# Mutating a nanobody against a bacterial DUF2203 domain-containing protein

Target, a bacterial DUF2203 domain-containing protein (possibly just one domain of it): MVIVVRDECRKVERVALDALNTAIAAKDSAYNERNQLIAFLARVLAGSGYTVGLGQHDPEDKEWEDDWRNIVYMELPSGQVSWHIHDSELDQFAWLPTYEKPWDGHDTPEKYRRLAKAGI

Starting nanobody (VHH, 121 residues): QVQLVESGGGLVQAGGSLRLSCAASGRTVSRHSMGWFRQAPGKEREFVAVVASKSGKTDYAHSVKGRFTISRDNAKNTVYLQMNSLKPEDTAVYYCAVLAIDTDDGLKIYWGQGTQVTVSS

Modelled complex:
């Protein structure tokens, strides 16, 4: 009885731990792909003569956590696009110059509309 | 869907040259920006070269500038990476990539399977 109860508890704990590790791995893979996508796009646009730069969110604006205040900006003929970048991922963007203009108020649907219109 | 098949990798002595090819199917290479990335064991995948879809302009990682040349042949639906003056530090799996955008699916990268380049000293 005690041995059987311990085996069932360890089995449930192991299953829960495996599920957690799988979820962490899937999240890390998706996050890395997002950052590679943004970095690839930055190289494409900079290589095509578009303005690409690295800026920061106003530290007095509390909508963003302190370690997410970095922003990659890109200027397309169709308008500005941008993404927040975590502090831990800044090395991929260290080659970018400082971006001097403010965010123009675009949202995510408008961002993807602008990207599609530019024929990227 | 896009399928990308890299070829041309192999073993070469330092100072040698290789030409990598990336044959694309499912999408026309002239309509998409394409690039090369590489990954050495235990390291993150890193940018090597890009050619832009509209302008045809190219850009390179600092470590390969002047030694590597990206080009494409629209008639063969293929992008190339000419690698000259190879160094042991260039040893990696080289991946072709296509940047696609779709109003339904958003922004997406398609990767090839990779081709191994090994530069011996």
């Amino acid at each position: 009885m005690v041995i059987v109860v311990r085996d069932e508890c360890r089995k449930v704990e192991r299953v829960a731990l495996d599920a957690l590790n799988t979820a962490i791995a899937a999240k890390d893979s998706a996050y890395n792909e997002r950052n590679q996508l943004i970095a690839f796009l930055a190289r494409v646009l900079a290589g095509s003569g578009y303005t690409v730069g690295l800026g920061q969110h106003d530290p007095e604006d509390k909508e963003w956590e302190d370690d997410w205040r970095n922003i990659v900006y890109m200027e397309l003929p169709s308008g500005q696009v941008s993404w927040h970048i975590h502090d831990s991922e800044l090395d991929q963007f260290a080659w970018l110059p400082t971006y001097e203009k403010p965010w123009d108020g675009h949202d995510t649907p408008e961002k993807y509309r602008r990207l599609a219109k530019a024929g990227i | 869907q896009v399928q990308l098949v890299e070829s041309g990798g192999g073993l070469v002595q330092a100072g040698g040259s290789l030409r990598l090819s990336c044959a694309a199917s499912g999408r026309t290479v002239s309509r998409h920006s394409m690039g090369w990335f590489r990954q050495a064991p235990g390291k993150e995948r890193e940018f090597v070269a890009v050619v832009a879809s509209k302008s045809g302009k190219t850009d390179y990682a600092h470590s390969v500038k002047g030694r590597f040349t990206i080009s494409r042949d629209n008639a063969k639906n293929t992008v190339y990476l000419q690698m000259n003056s190879l160094k042991p530090e260039d040893t990696a799996v080289y991946y072709c990539a296509v940047l696609a955008i779709d109003t339904d699916d958003g922004l997406k990268i398609y990767w090839g399977q990779g081709t191994q380049v090994t530069v011996s000293s």

The site on the target is mostly helical. One stretch includes Q36, L37, F40, L41, R43, V44, G47 and S48, and another near the C terminus includes Y112, R113, L115 and A116. Loop residues Y50, G119 and I120 lie at the site too.

All structures and binding changes here are computed, and none has been checked by experiment. Numbering runs sequentially along each chain, without an antibody scheme. Mutations are always in the nanobody, and each candidate is built on and compared with the reference, meaning the best design so far.

## Candidate 1: M34→T

M34 is in CDR1. The starting design has no reliable docked position, so no contacts can be assigned to this methionine.

With threonine, the nanobody is predicted to bind better, and this becomes the reference. T34 only grazes target F40, which hardly explains the gain. The smaller side chain may act indirectly, by changing how CDR1 sits against the rest of the nanobody.

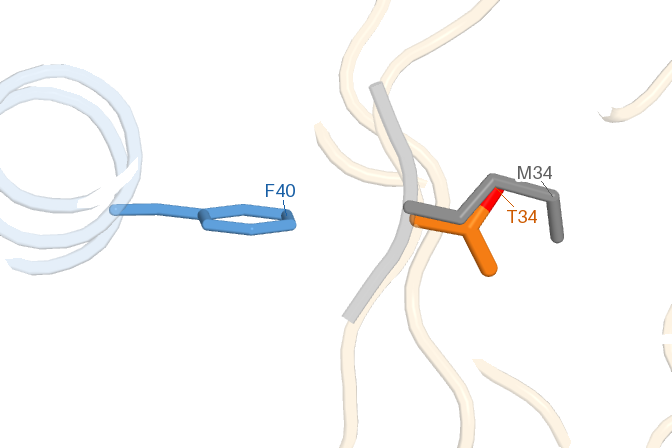
M34→T beside target F40, with the old side chain in gray, the new one in orange and target residues in blue. Dashes in these pictures mark polar contacts in a single prediction; the text counts only contacts that most of the models share.

## Candidate 2: L99→V

L99, in CDR3, rests against target F40 and L41. Valine is also hydrophobic, but is shorter and branches closer to the backbone.

Predicted binding is greatly reduced, and L99 stays. The variant no longer settles into a dependable pose. This patch probably needs leucine's particular length and shape, so hydrophobicity alone is not enough.

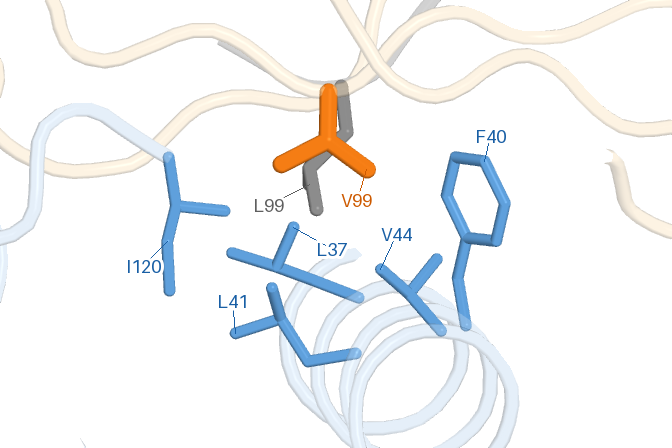
L99→V with target L37, F40, L41, V44 and I120.

## Candidate 3: L107→P

Further along CDR3, L107 contacts target L37, L41, W83 and L115.

Proline here is expected to enhance affinity, and it joins T34 in the reference. P107 lies against target L37, Y112 and L115. Elsewhere, nanobody W111 picks up target Q36, while nanobody I101 loses target L115. Proline offers a compact nonpolar surface and restricts the backbone, so it may hold the loop in a shape that fits between these helical stretches.

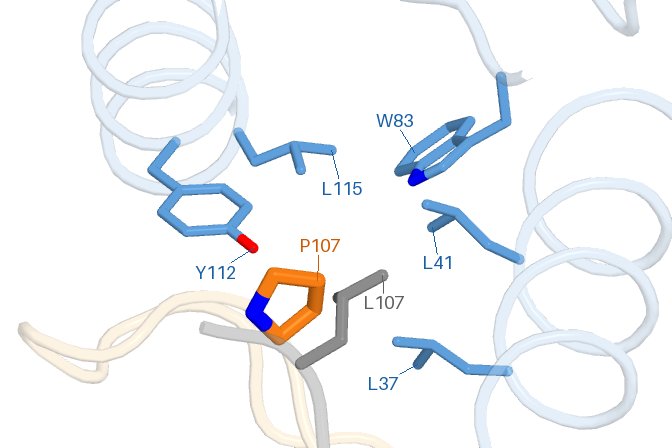
L107→P among target L37, L41, W83, Y112 and L115.

## Candidate 4: S33→K

S33 is a small CDR1 residue sitting against target V44. Lysine adds length and a positive charge.

This candidate is predicted to bind much worse and is dropped. Its placement on the target becomes uncertain, so there are no new contacts to interpret. A likely explanation is that there is little room beside V44, and a nonpolar neighbor offers nothing to a charge.

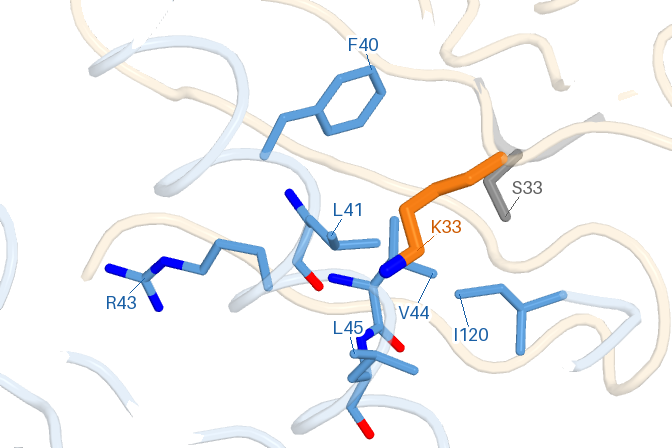
S33→K laid onto the earlier design's pose, with target F40, L41, R43, V44, L45 and I120.

## Candidate 5: P107→K

The proline at 107, which touches target L37, Y112 and L115, is exchanged for lysine.

Affinity is expected to fall sharply, so the reference keeps proline. K107 finds no lasting partner on the target. A flexible, charged side chain is presumably a poor match for this hydrophobic surface, and the loop also loses proline's backbone restraint.

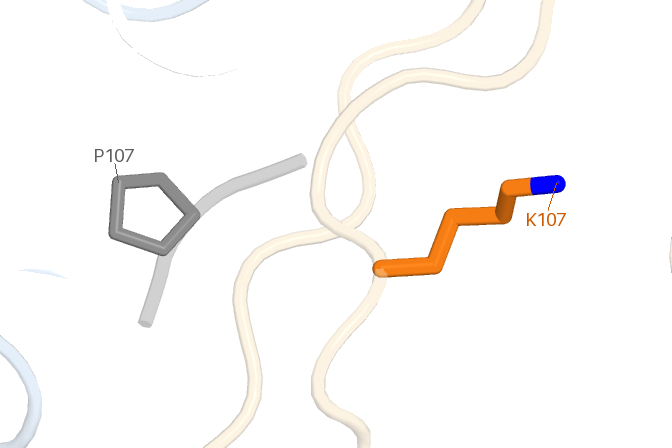
P107→K with the old binder laid onto the new pose and no target residue near enough to draw.

## Candidate 6: S33→E/G106→D

Both mutations introduce a negative charge. S33 lies against target V44, and G106 in CDR3 just brushes target Y112.

The pair is predicted to bind far worse, and neither mutation is kept. No trustworthy pose emerges. Glutamate could crowd V44, as lysine may have done, or the loop could need glycine's backbone freedom at 106. This candidate cannot separate the two.

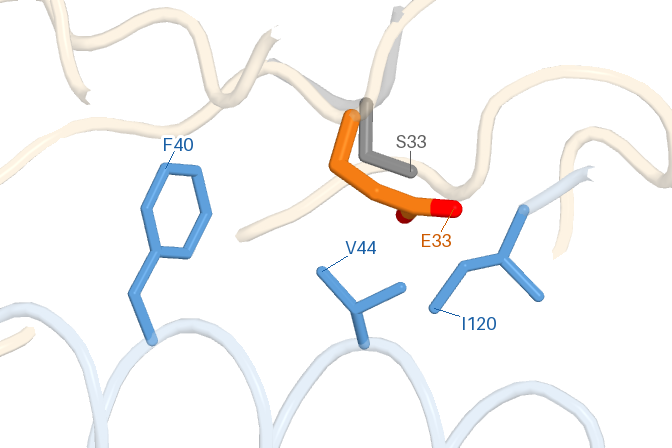
S33→E laid onto the earlier design's pose, with target F40, V44 and I120.

## Candidate 7: A52→I/D105→I

A52, in CDR2, makes only glancing contact with target V44 and S48. D105, in CDR3, is similarly peripheral to target Y112.

Predicted binding is improved, and both isoleucines enter the reference. I52 now packs against target V44 and G47, whereas I105 still only skims Y112. Nanobody F37, F47 and L99 gain contacts with target Q36, F40 and V44, respectively. In exchange, nanobody V50 leaves target R43, nanobody K57 leaves target G47, and nanobody S55 loses its hydrogen bond to target S48.

A helical glycine such as target G47 leaves a hollow that a larger nonpolar side chain can fill. That makes I52 the more plausible contributor, although the mutations arrive together.

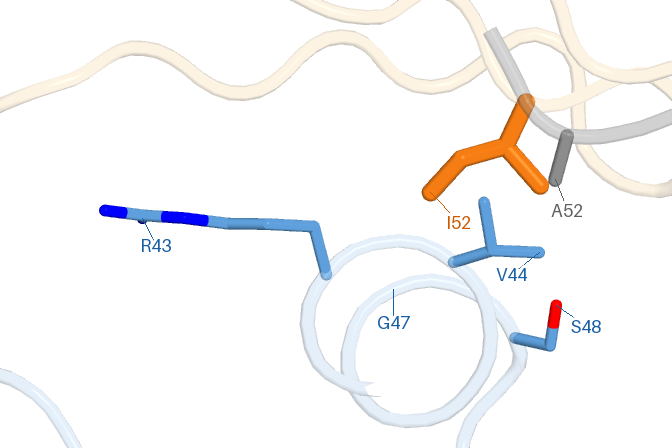
A52→I with target R43, V44, G47 and S48.

## Candidate 8: K54→F

K54 in CDR2 lightly touches target Y50, A118 and G119.

Predicted binding is essentially unchanged with phenylalanine, and the reference retains lysine. F54 keeps just a faint contact with G119. The position seems too far out on the rim for an aromatic ring to bury useful surface.

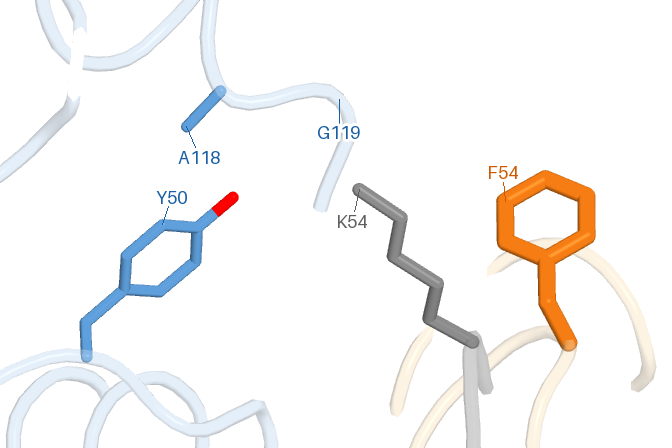
K54→F near target Y50, A118 and G119.

## Candidate 9: I105→W

I105, with its marginal contact to target Y112, becomes the much larger tryptophan.

The candidate is predicted to bind about as well as the reference and is not adopted. W105 engages Y112 no more closely than isoleucine does. Two aromatic rings can stack, but the loop apparently does not position these to do so.

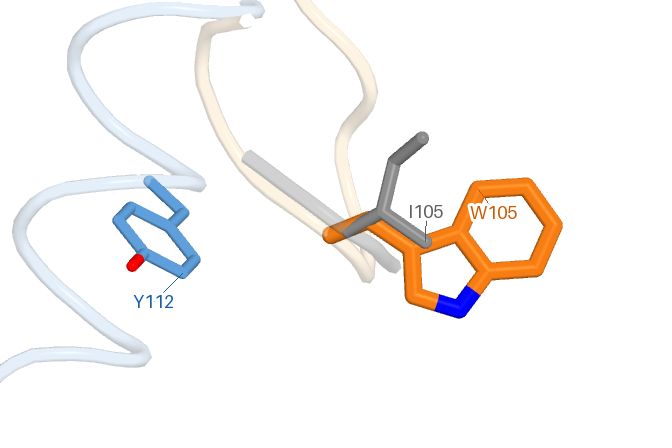
I105→W beside target Y112.

## Candidate 10: I101→M

In the current reference, I101 of CDR3 nestles against target L115, A116 and I120.

Methionine is expected to leave affinity about the same, so I101 remains. M101 keeps target I120 and reaches L41, but gives up L115 and A116. This looks like an even trade between hydrophobic contacts.

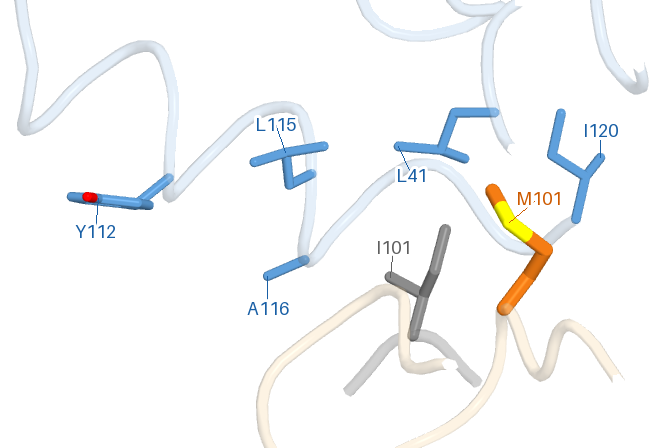
I101→M among target L41, Y112, L115, A116 and I120.

## Candidate 11: T103→S

T103 in CDR3 sits loosely by target Y112, R113 and A116. Serine keeps its hydroxyl and removes its methyl group.

There is no appreciable change in predicted binding, and the reference stands. S103 makes the same light contacts, suggesting that the methyl contributes little.

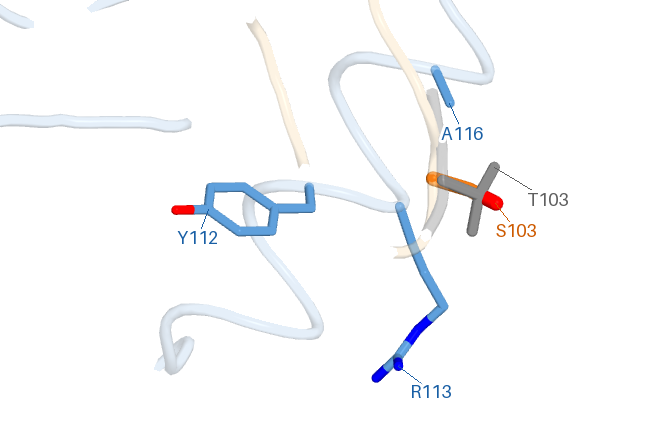
T103→S near target Y112, R113 and A116.

## Candidate 12: L99→Y

L99 now contacts target F40, L41 and V44. Tyrosine brings a rigid ring with a polar tip.

This mutation is expected to reduce affinity substantially and is discarded. Y99 touches target L37, F40, L41 and I120, but no longer V44. Nanobody A97 comes away from target F40, and nanobody I101 from target I120. A potentially repulsive approach between nanobody E44 and target E89 also disappears, evidently without compensating.

The ring probably wedges in and displaces neighboring contacts. Taken with the valine result, this suggests a space closely matched to leucine.

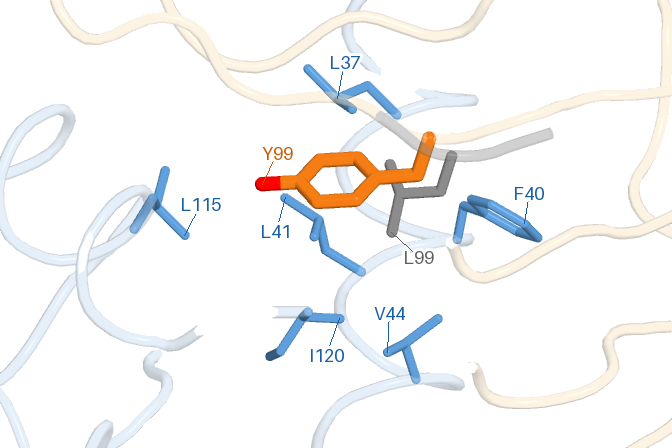
L99→Y with target L37, F40, L41, V44, L115 and I120.

## Candidate 13: V29→L/I109→L

V29 in CDR1 has no persistent target contact, while I109 in CDR3 lies across target Q36, L37 and F40.

Predicted binding is about level with the reference, so neither leucine is carried forward. L29 remains off the target, and L109 has the same partners as isoleucine. Nanobody A97 loses its contact with target F40 at no evident net cost. Position 109 appears to accept either branching pattern.

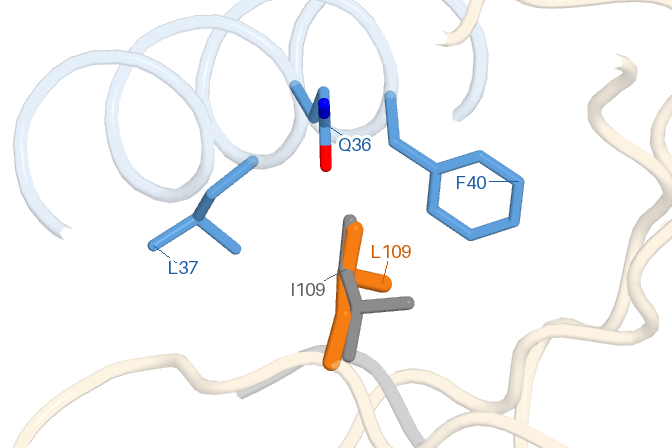
I109→L against target Q36, L37 and F40.

## Candidate 14: A100→V/I105→D

A100 in CDR3 makes no consistent contact with the target. I105, at the edge of target Y112, returns to its original aspartate.

Affinity is expected to be much the same, and the reference keeps A100 and I105. V100 does not engage the target either, and D105 grazes Y112. Position 105 thus seems indifferent to size and charge. That supports I52 as the source of the gain in candidate 7, although the accompanying A100→V prevents a clean test.

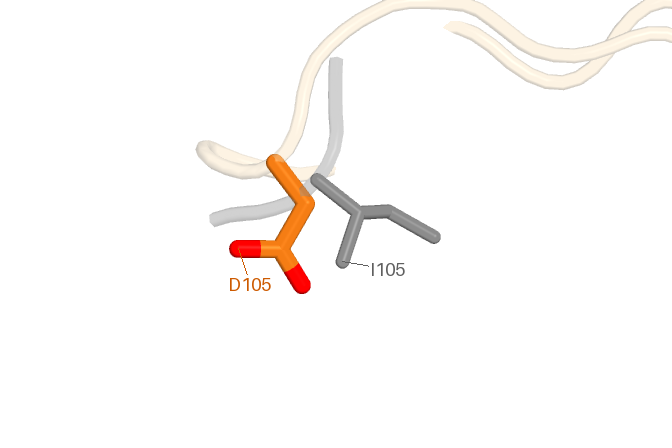
I105→D, with no target residue close enough to be shown.

## Candidate 15: T103→D/P107→Q

T103 lightly contacts target Y112, R113 and A116. P107 is at this point seated against target L37, L41, Y112 and L115.

Predicted binding is strongly reduced, and both mutations are rejected. D103 has no stable contact, even though target R113 might seem a natural charge partner. Q107 retains target L37 and L41 but loses Y112 and L115, and nanobody F47 separates from target F40. Losing proline is a plausible cause, given the lysine result, but D103 may share the responsibility.

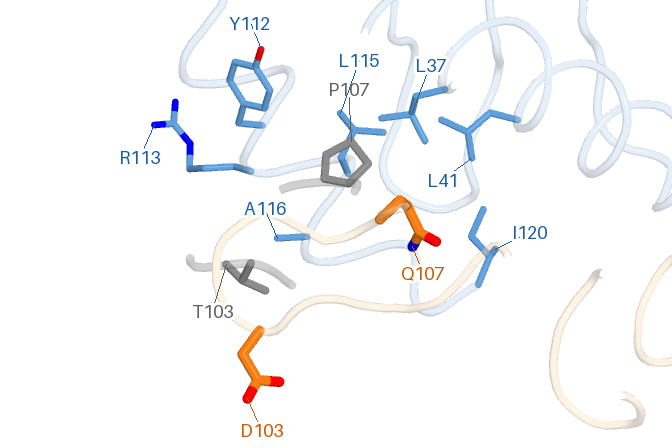
T103→D/P107→Q with target L37, L41, Y112, R113, L115, A116 and I120.

## Candidate 16: S33→W

S33, still against target V44, is replaced by bulky, uncharged tryptophan.

The variant is predicted to bind much worse, and serine stays. The model gives no well-defined complex. Since lysine, glutamate (with G106→D) and tryptophan differ in charge but are all larger than serine, limited space is the simplest common explanation.

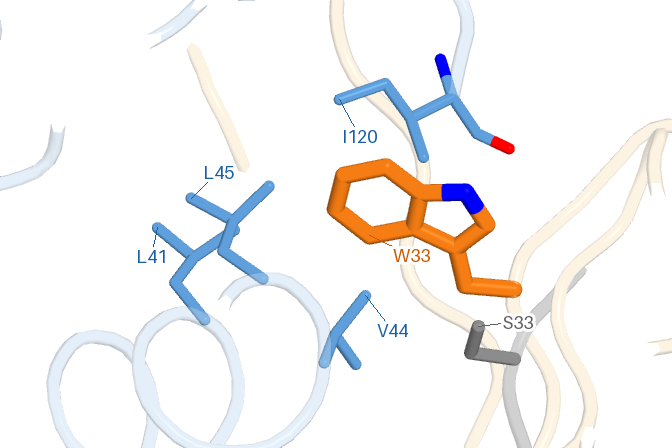
S33→W laid onto the earlier design's pose, with target L41, V44, L45 and I120.

## The resulting design

The best design overall is candidate 7, carrying M34→T/A52→I/D105→I/L107→P. It is predicted to bind far better than the starting nanobody, and its interface is modelled with confidence.

Final sequence: QVQLVESGGGLVQAGGSLRLSCAASGRTVSRHSTGWFRQAPGKEREFVAVVISKSGKTDYAHSVKGRFTISRDNAKNTVYLQMNSLKPEDTAVYYCAVLAIDTDIGPKIYWGQGTQVTVSS

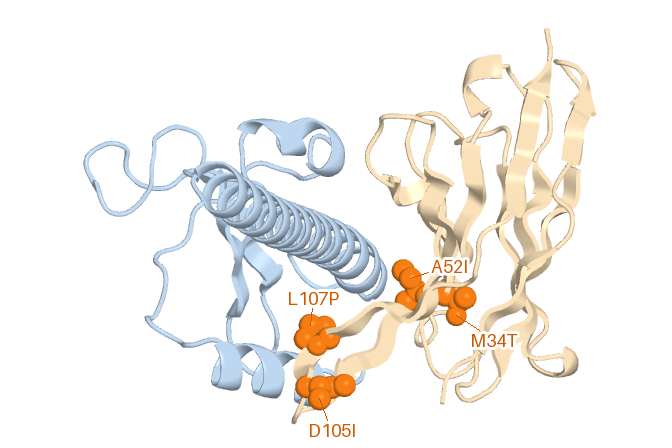
The whole final complex, with the target in pale blue, the nanobody in pale orange and side chains that differ from the start as orange spheres.

## What this target wants from a binder

The predictions favor closely fitted nonpolar side chains, mainly from CDR3. Nanobody L99 covers target F40, L41 and V44, and P107 spans target L37, L41, Y112 and L115. Both are preferred over every alternative tried. Nanobody positions 101 and 109 also carry the interface but allow some choice: isoleucine or methionine at 101, and isoleucine or leucine at 109.

Around target V44, the models favor a small residue at nanobody position 33 and, probably, isoleucine at 52. Nanobody T34 is preferred over methionine despite little direct contact.

Nanobody F37, R45, F47, V50, A97 and W111 together cover target Q36, F40 and R43. Target R43 also forms a salt bridge with nanobody D59 and a hydrogen bond with the backbone of nanobody Y60. These positions are untested, as is nanobody E44, which remains near the like-charged target E89.

On the nanobody, the predictions argue against enlarging S33, shrinking or enlarging L99, and putting a flexible polar or charged residue at 107. Extra hydrophobic bulk at peripheral positions such as 54 and 105 brings no predicted benefit.